The target is ribosome-binding factor A from Chloroflexota.

Target sequence: MSKRTEKVADLIQEVLAEQIDRKLKHPDIANLMVSITRVDVTPDFGHAKIYVSILGDSLISAKAIDALIHSAPYLHRQLIQEIHLRRIPKLEFIEDRSMEEAEQLSTLFKSIESSINSKKEL

Starting binder sequence: MISKKEVRKLKRLAIRILKRLARNIKYLLRHPGKNGSKGVKFYLKKPKQLYKDFKKFLKVVKKQ

Backbone model:
């Protein structure tokens, strides 16, 4: 990503974090901890991938992602109003499942440890 | 018993996930916002647990 696209990505992250934290009142998002963990902007500024991590179980996370997708036109309008650029990218919200992946791998390590220890006892 | 090949695969996976989570934390710290700061605190819990379990896994398979 160029310096210009990185700067735009940082601006998008800042504005969206503020909107999600303080302005967006969707019941499936309000009062959740939603963290934007990455913003990727295409070089032509036509498209932005917004990676979000949501603190909660998989059902809570799925509802929150669906709510963000539904709210994308509203959030895009807020970006147009707050960022004075010739082109504001269209938003795609993507769940960052890195926390779930870490938990799953941690559980797998514990399972393998138990299997090895059980065989030693037999 | 877990094979040396399987140990290498799981080691690579753990390192990849931990590196991605570290990059995400650095990104959040650059632009924390109000939720970003809280998110960083809670975001650290799972990587810390994975790292502990990964180290224990390596010790156990070394002794098998």

All structures and binding effects described here, however plausible, are computed and not measured.

What happens when the binder's first helix takes leucine 21 to proline and arginine 23 to valine? Leu21 rests on the target's Ser98, and Arg23 sits near the like-charged target Arg38. Predicted affinity decreases. Pro21 keeps no lasting contact, and Val23 only grazes target Thr37. Proline probably disturbs the helix, outweighing any relief from charge repulsion.

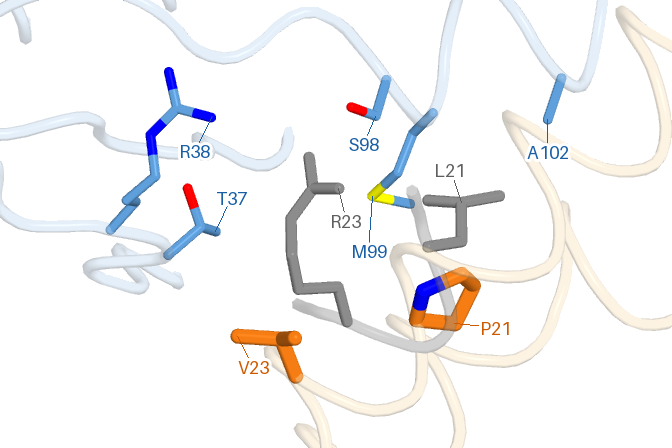
Leucine 21 to proline and arginine 23 to valine near target Thr37, Arg38 and Ser98, with old side chains gray, new ones orange and target residues blue. Only one of the repeated predictions is pictured each time, with dashes for its possible hydrogen bonds; a bond that most other predictions lack is treated as absent in the text.

How does the binder fare with leucine 21 to methionine and, in its second helix, valine 60 to alanine? Leu21 touches the target's Ser98, and Val60 its Glu113 and Ile116. There is a predicted gain, and this variant becomes the running best. Met21 reaches target Met99 as well as Ser98, Ala60 keeps valine's partners, and binder Tyr43 gains a hydrogen bond to target Asp96. Methionine's longer, flexible chain may fit better, though neither substitution is tested alone.

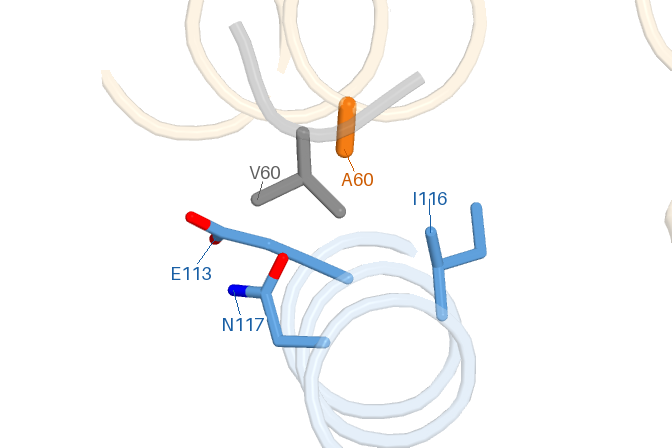
Valine 60 to alanine beside target Glu113 and Ile116.

What follows from leucine 10 to isoleucine with arginine 30 to phenylalanine? In the binder's first helix, Leu10 lies against target Phe109, and Arg30 forms a salt bridge with target Asp10. The result is a predicted loss. Ile10 still meets Phe109, but Phe30 finds no steady partner. The missing salt bridge is the likelier cause, since an uncharged ring cannot replace it.

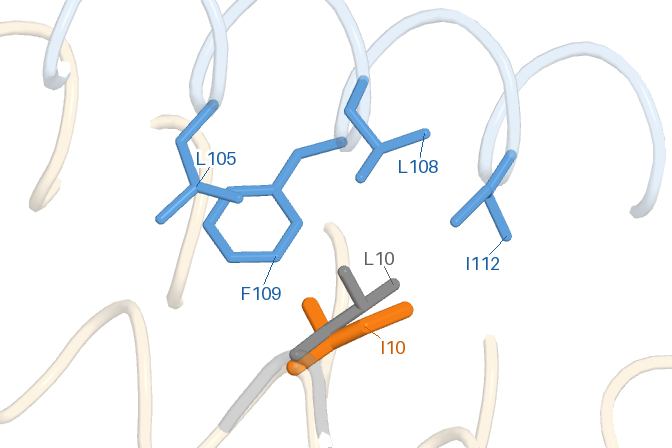
Leucine 10 to isoleucine among target Leu105, Leu108, Phe109 and Ile112.

What do phenylalanine 54 to leucine and phenylalanine 57 to methionine do in the binder's second helix? Both rings touch target Phe109, and Phe57 also meets target Ile112. Predicted affinity is essentially unchanged, so the running best stands. The new side chains keep the same partners, suggesting that this hydrophobic patch does not require aromatic rings.

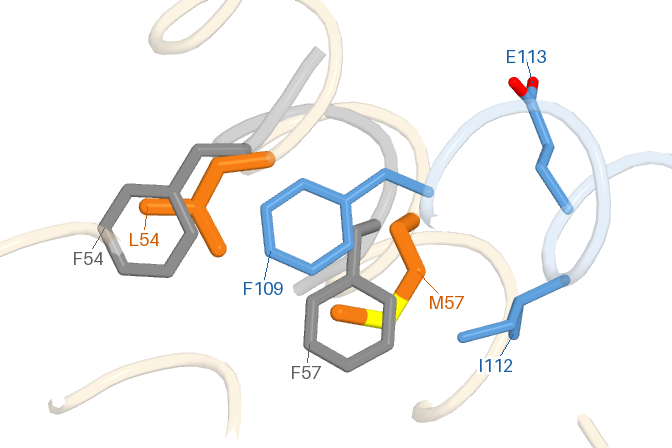
Phenylalanine 54 to leucine and phenylalanine 57 to methionine at target Phe109 and Ile112.

What is the effect of alanine 14 to leucine and lysine 34 to glycine? Binder Ala14 touches target Phe109, while Lys34, in the loop between the binder's helices, lies against the like-charged target Arg22. The prediction hardly moves, and neither substitution is kept. Leu14 meets target Leu105 instead, Gly34 skims target Ala17 and Asp21, and binder Tyr43 loses its hydrogen bond to target Asp96. Small benefits and costs may cancel.

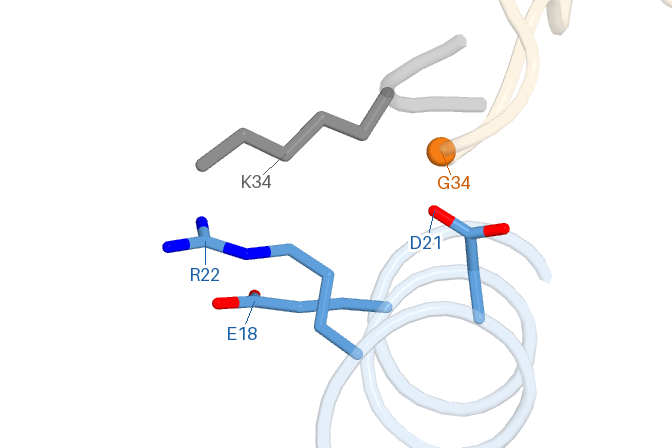
Lysine 34 to glycine near target Asp21 and Arg22.

How does leucine 50 to glutamine play out alongside phenylalanine 54 to leucine? Leu50, in the binder's second helix, nestles among the target's helical Ala102, Leu105, Ser106 and Phe109, and Phe54 shares Phe109. A large loss is predicted. Gln50 shifts to target Met99 and hydrogen-bonds to its backbone, while Leu54 now covers Ala102, Leu105 and Phe109. Because Leu54 was tolerated earlier, the likely problem is a polar amide in a largely nonpolar site.

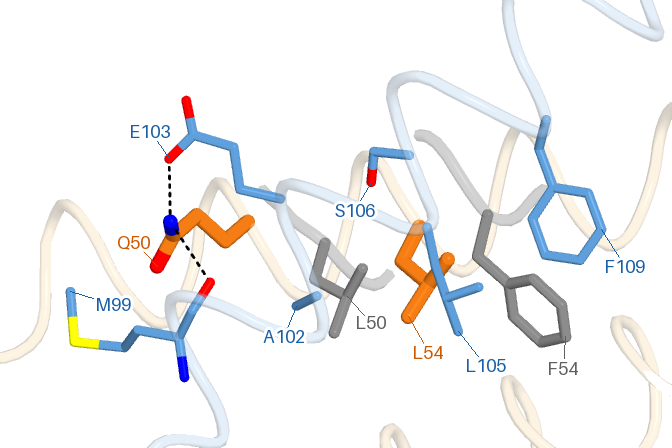
Leucine 50 to glutamine and phenylalanine 54 to leucine near target Met99, Ala102, Leu105 and Phe109, with the old binder laid onto the new pose.

What comes of alanine 14 to leucine paired with leucine 50 to aspartate? Both original binder residues touch target Phe109, and Leu50 also meets Ala102, Leu105 and Ser106. Predicted affinity decreases sharply. The model cannot place this binder reliably, so its contacts are unknown. Leu14 was tolerated before, which points to the cost of putting a charge where leucine sat.

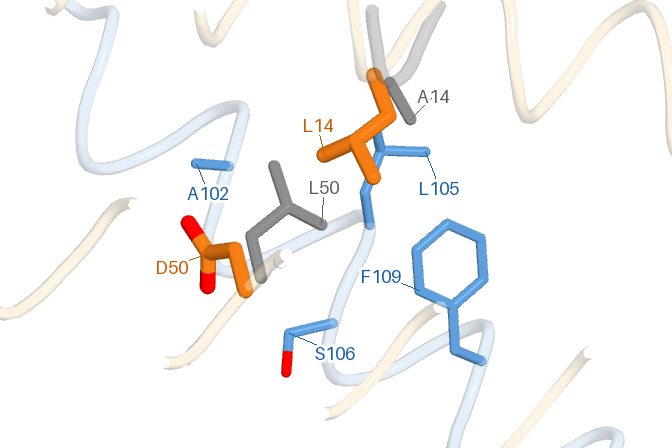
Leucine 50 to aspartate and alanine 14 to leucine, with target Ala102, Leu105, Ser106 and Phe109.

How does the binder respond to methionine 21 to lysine and leucine 50 to alanine? Met21 lies on target Ser98 and Met99, and Leu50 sits farther along the same target helix. This gives a large predicted loss. Again no trustworthy bound arrangement emerges. Alanine may leave a gap and lysine may bring charge into a packed site, but their effects cannot be separated.

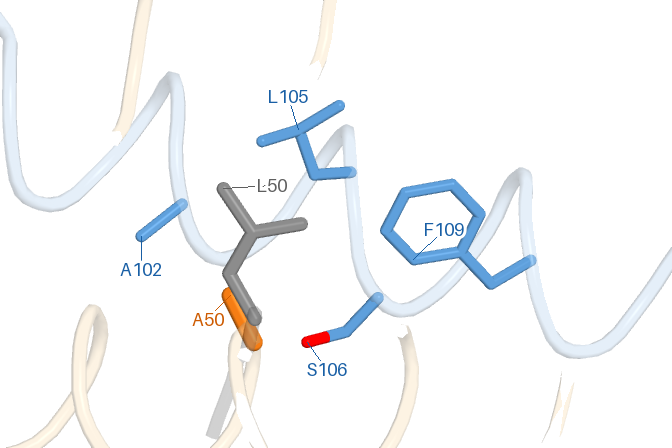
Leucine 50 to alanine, with target Ala102, Leu105, Ser106 and Phe109.

What about tyrosine 27 to phenylalanine and arginine 30 to lysine, late in the binder's first helix? Tyr27 touches target Gln13 and the strand residues Thr37, Arg38 and Val39, while Arg30 pairs with target Asp10. Predicted affinity increases, and both substitutions join the running best. Phe27 keeps tyrosine's partners and adds target Ile36, and Lys30 preserves the salt bridge. Without its hydroxyl the ring may settle closer to the strand, although lysine could contribute too.

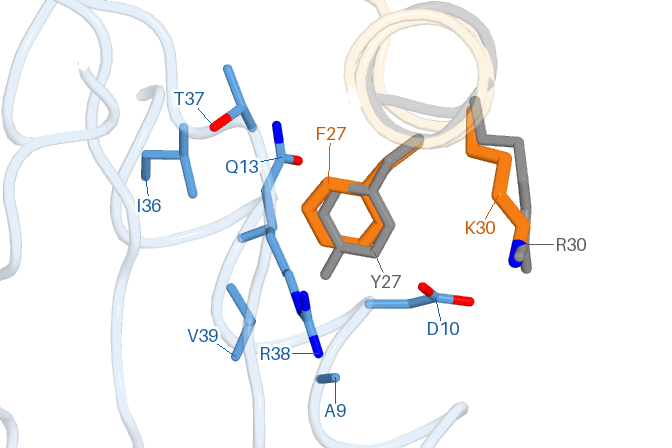
Tyrosine 27 to phenylalanine and arginine 30 to lysine near target Asp10, Gln13, Ile36 and Thr37.

Where do phenylalanine 27 to histidine and phenylalanine 54 to isoleucine lead? Binder Phe27 spans target Gln13 and Ile36 through Val39, and Phe54 touches target Phe109. They bring a predicted loss. His27 only brushes Gln13 and Thr37, whereas Ile54 retains Phe109. The smaller, more polar ring probably covers the strand poorly.

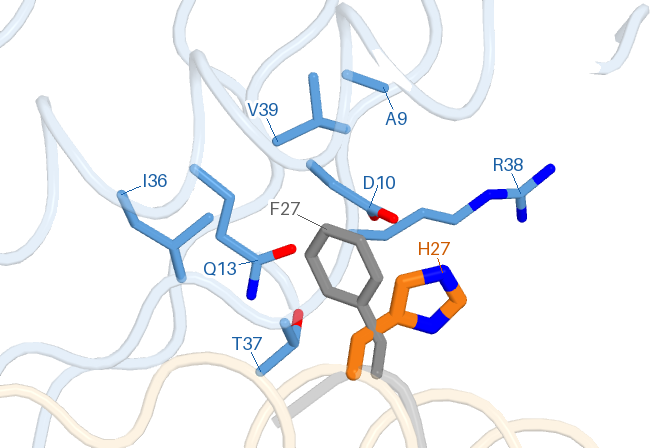
Phenylalanine 27 to histidine near target Gln13, Thr37 and Val39.

What results from asparagine 35 to leucine and leucine 50 to histidine in the binder's second helix? Asn35 touches target Met33, and Leu50 sits among target Ala102, Leu105, Ser106 and Phe109. The predicted loss is large. Leu35 scarcely reaches Met33. His50 touches Ala102 and Glu103 and hydrogen-bonds to Ser106, but leaves Leu105 and Phe109. A polar bond seems a poor exchange for that hydrophobic packing.

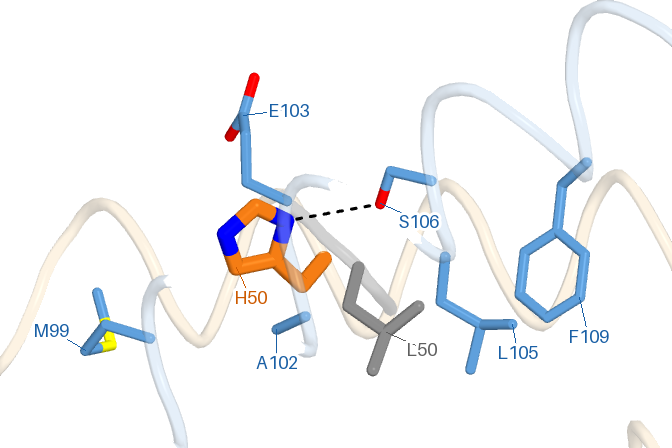
Leucine 50 to histidine among target Ala102, Glu103, Leu105, Ser106 and Phe109.

How do phenylalanine 27 to leucine and leucine 50 to alanine compare with the running best? Binder Phe27 covers target Gln13 and Ile36 through Val39, and Leu50 meets target Ala102, Leu105, Ser106 and Phe109. Predicted affinity decreases steeply. Leu27 loses Ile36 and Val39, and Ala50 retains only Ala102. Both sites appear underfilled, and the pattern at position 50 suggests that it needs bulk as well as hydrophobicity.

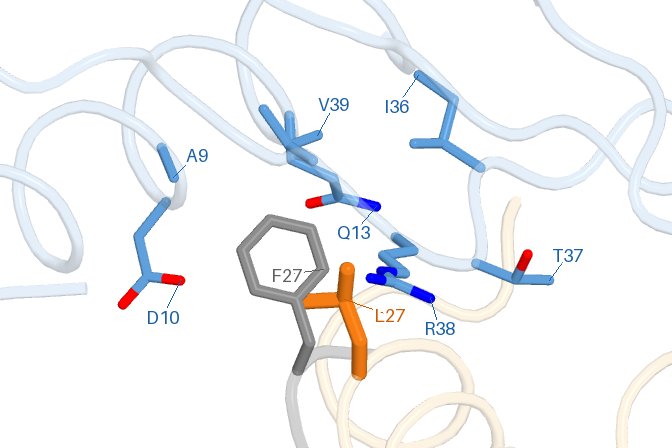
Phenylalanine 27 to leucine near target Gln13 and Ile36 through Val39.

What happens with aspartate 53 to glutamine and phenylalanine 57 to isoleucine? Binder Asp53 hydrogen-bonds to target Ser106, touches Phe109 and forms a salt bridge with Lys110, while Phe57 meets target Phe109 and Ile112. The model gives a large predicted loss. Gln53 bonds to Ser106's side chain and backbone but loses Lys110, and Ile57 keeps its partners. Longer glutamine or branched isoleucine may shift the helix, but the contacts do not explain so large a drop.

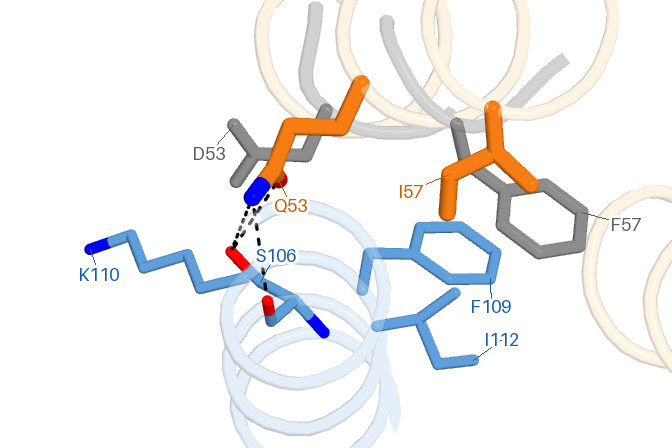
Aspartate 53 to glutamine and phenylalanine 57 to isoleucine at target Ser106, Phe109, Lys110 and Ile112.

What is expected of leucine 10 to phenylalanine with phenylalanine 42 to alanine? Binder Leu10 now touches target Leu108 and Phe109, and Phe42, in the second helix, rests on the target's loop residues Met33 and Leu55. No clear change is predicted, and the running best stays. Phe10 adds target Ile112, while Ala42 makes only faint contact. Either the effects offset each other or the ring at position 42 contributes little.

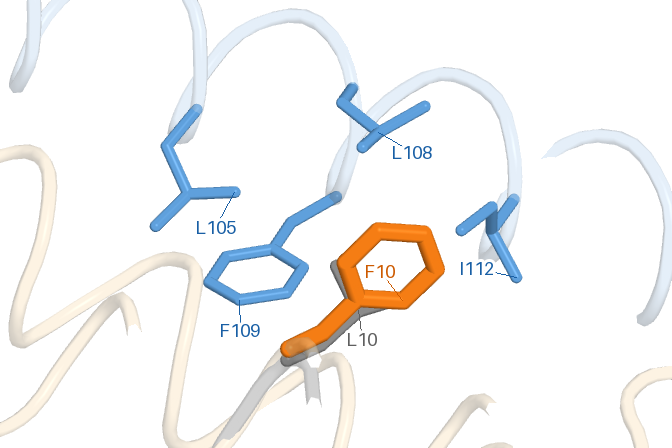
Leucine 10 to phenylalanine beside target Leu108, Phe109 and Ile112.

How does leucine 10 to methionine fare with aspartate 53 to serine? Binder Leu10 meets target Leu108 and Phe109, and Asp53 engages target Ser106, Phe109 and Lys110. Predicted affinity holds about level, so neither is adopted. Met10 adds target Ile112. Ser53 keeps the Ser106 hydrogen bond and touches Lys110 without a salt bridge. That charge pair thus seems dispensable, and losing it is unlikely to explain the glutamine variant alone.

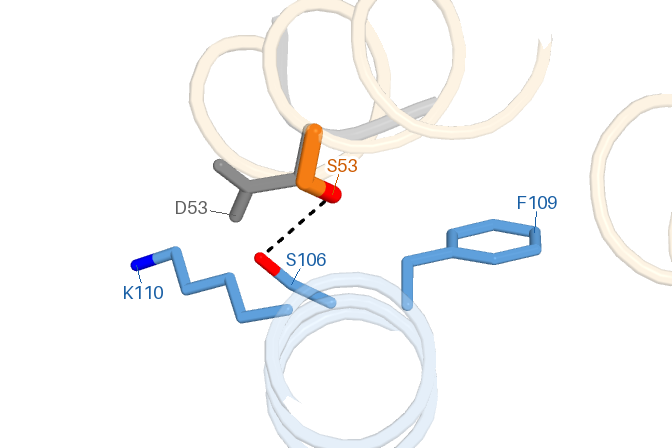
Aspartate 53 to serine beside target Ser106 and Lys110.

What do isoleucine 2 to threonine and phenylalanine 42 to methionine bring? Ile2, at the binder's N-terminal end, touches target Ile112, and Phe42 lies on target Met33 and Leu55. The variant is predicted to bind much like the running best, which remains. Thr2 makes only glancing contact, and Met42 keeps the ring's partners. Both positions appear forgiving.

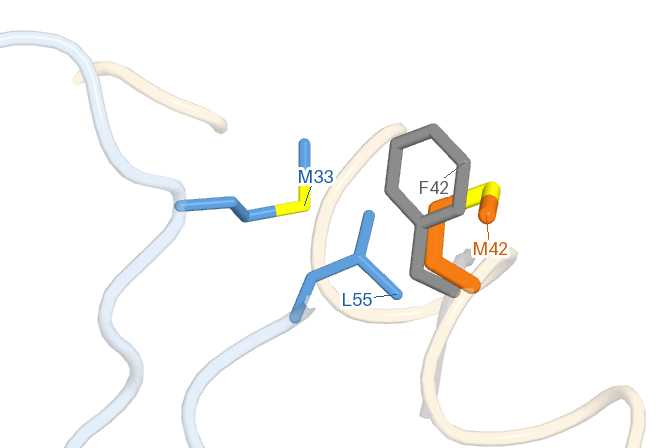
Phenylalanine 42 to methionine at target Met33 and Leu55.

What is the outcome of phenylalanine 42 to leucine and valine 61 to alanine? Binder Phe42 contacts target Met33 and Leu55, while Val61 just skims target Ile116. Predicted affinity is little altered, and the variant is set aside. Leu42 holds Met33 but loses Leu55, and Ala61 stays marginal. Packing against Leu55 probably adds little.

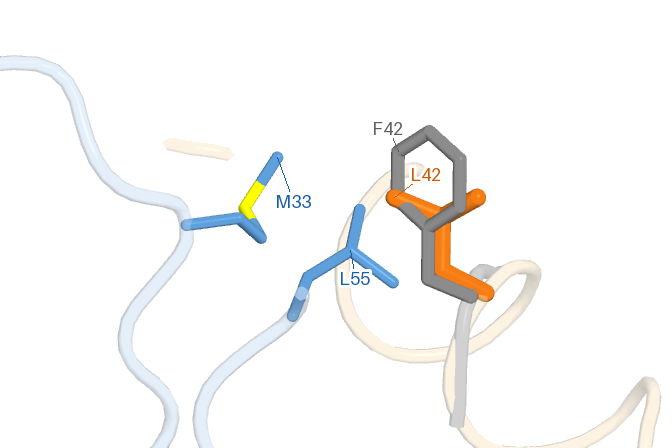
Phenylalanine 42 to leucine near target Met33 and Leu55.

What follows asparagine 35 to aspartate with lysine 56 to proline? In the binder's second helix, Asn35 touches target Met33 and Lys56 touches target Glu113. There is no appreciable predicted gain or loss, and the running best is retained. Both contacts become faint, suggesting that they carry little weight. Proline usually strains a helix, and the contacts do not show why it is tolerated here.

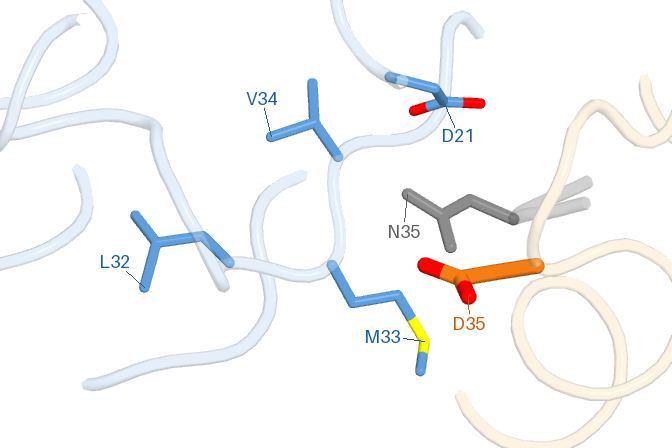
Asparagine 35 to aspartate near target Met33 and Val34.

The best design overall carries leucine 21 to methionine, tyrosine 27 to phenylalanine, arginine 30 to lysine and valine 60 to alanine. It shows a large predicted gain over the start, with a confidently modelled interface.

Final binder sequence: MISKKEVRKLKRLAIRILKRMARNIKFLLKHPGKNGSKGVKFYLKKPKQLYKDFKKFLKAVKKQ

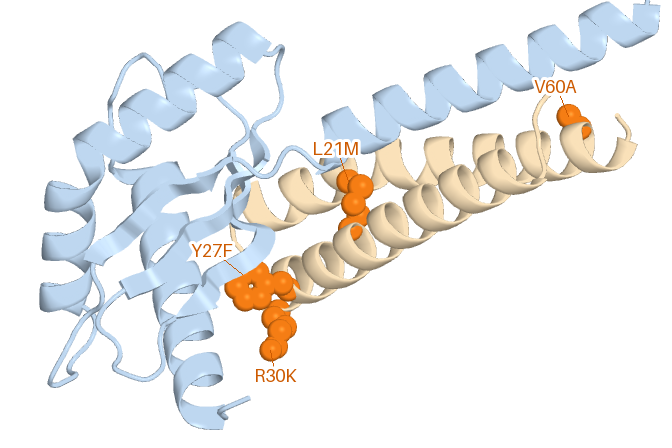
The whole final complex, with the target pale blue, the binder pale orange and side chains that differ from the start as orange spheres.

The predictions favor, above all, leucine at binder position 50, seated among the target's Ala102, Leu105, Ser106 and Phe109. Every variant that makes it polar, charged or small shows a large predicted loss, though each also carries another substitution. Hydrophobic side chains at binder positions 10, 14, 54 and 57 surround this site with more latitude, and methionine at 21 suits target Ser98 and Met99. On the target's strand, the predictions favor phenylalanine at binder position 27, with a positive charge at 30 to meet target Asp10. A short polar side chain at binder position 53 suits target Ser106, and alanine suffices at 60.

Binder positions 2, 42, 56 and 61 look permissive. The predictions argue against proline or lysine at 21, histidine or leucine at 27, phenylalanine at 30, and glutamine at 53 combined with isoleucine at 57, with the caution that these too are seen only in paired substitutions.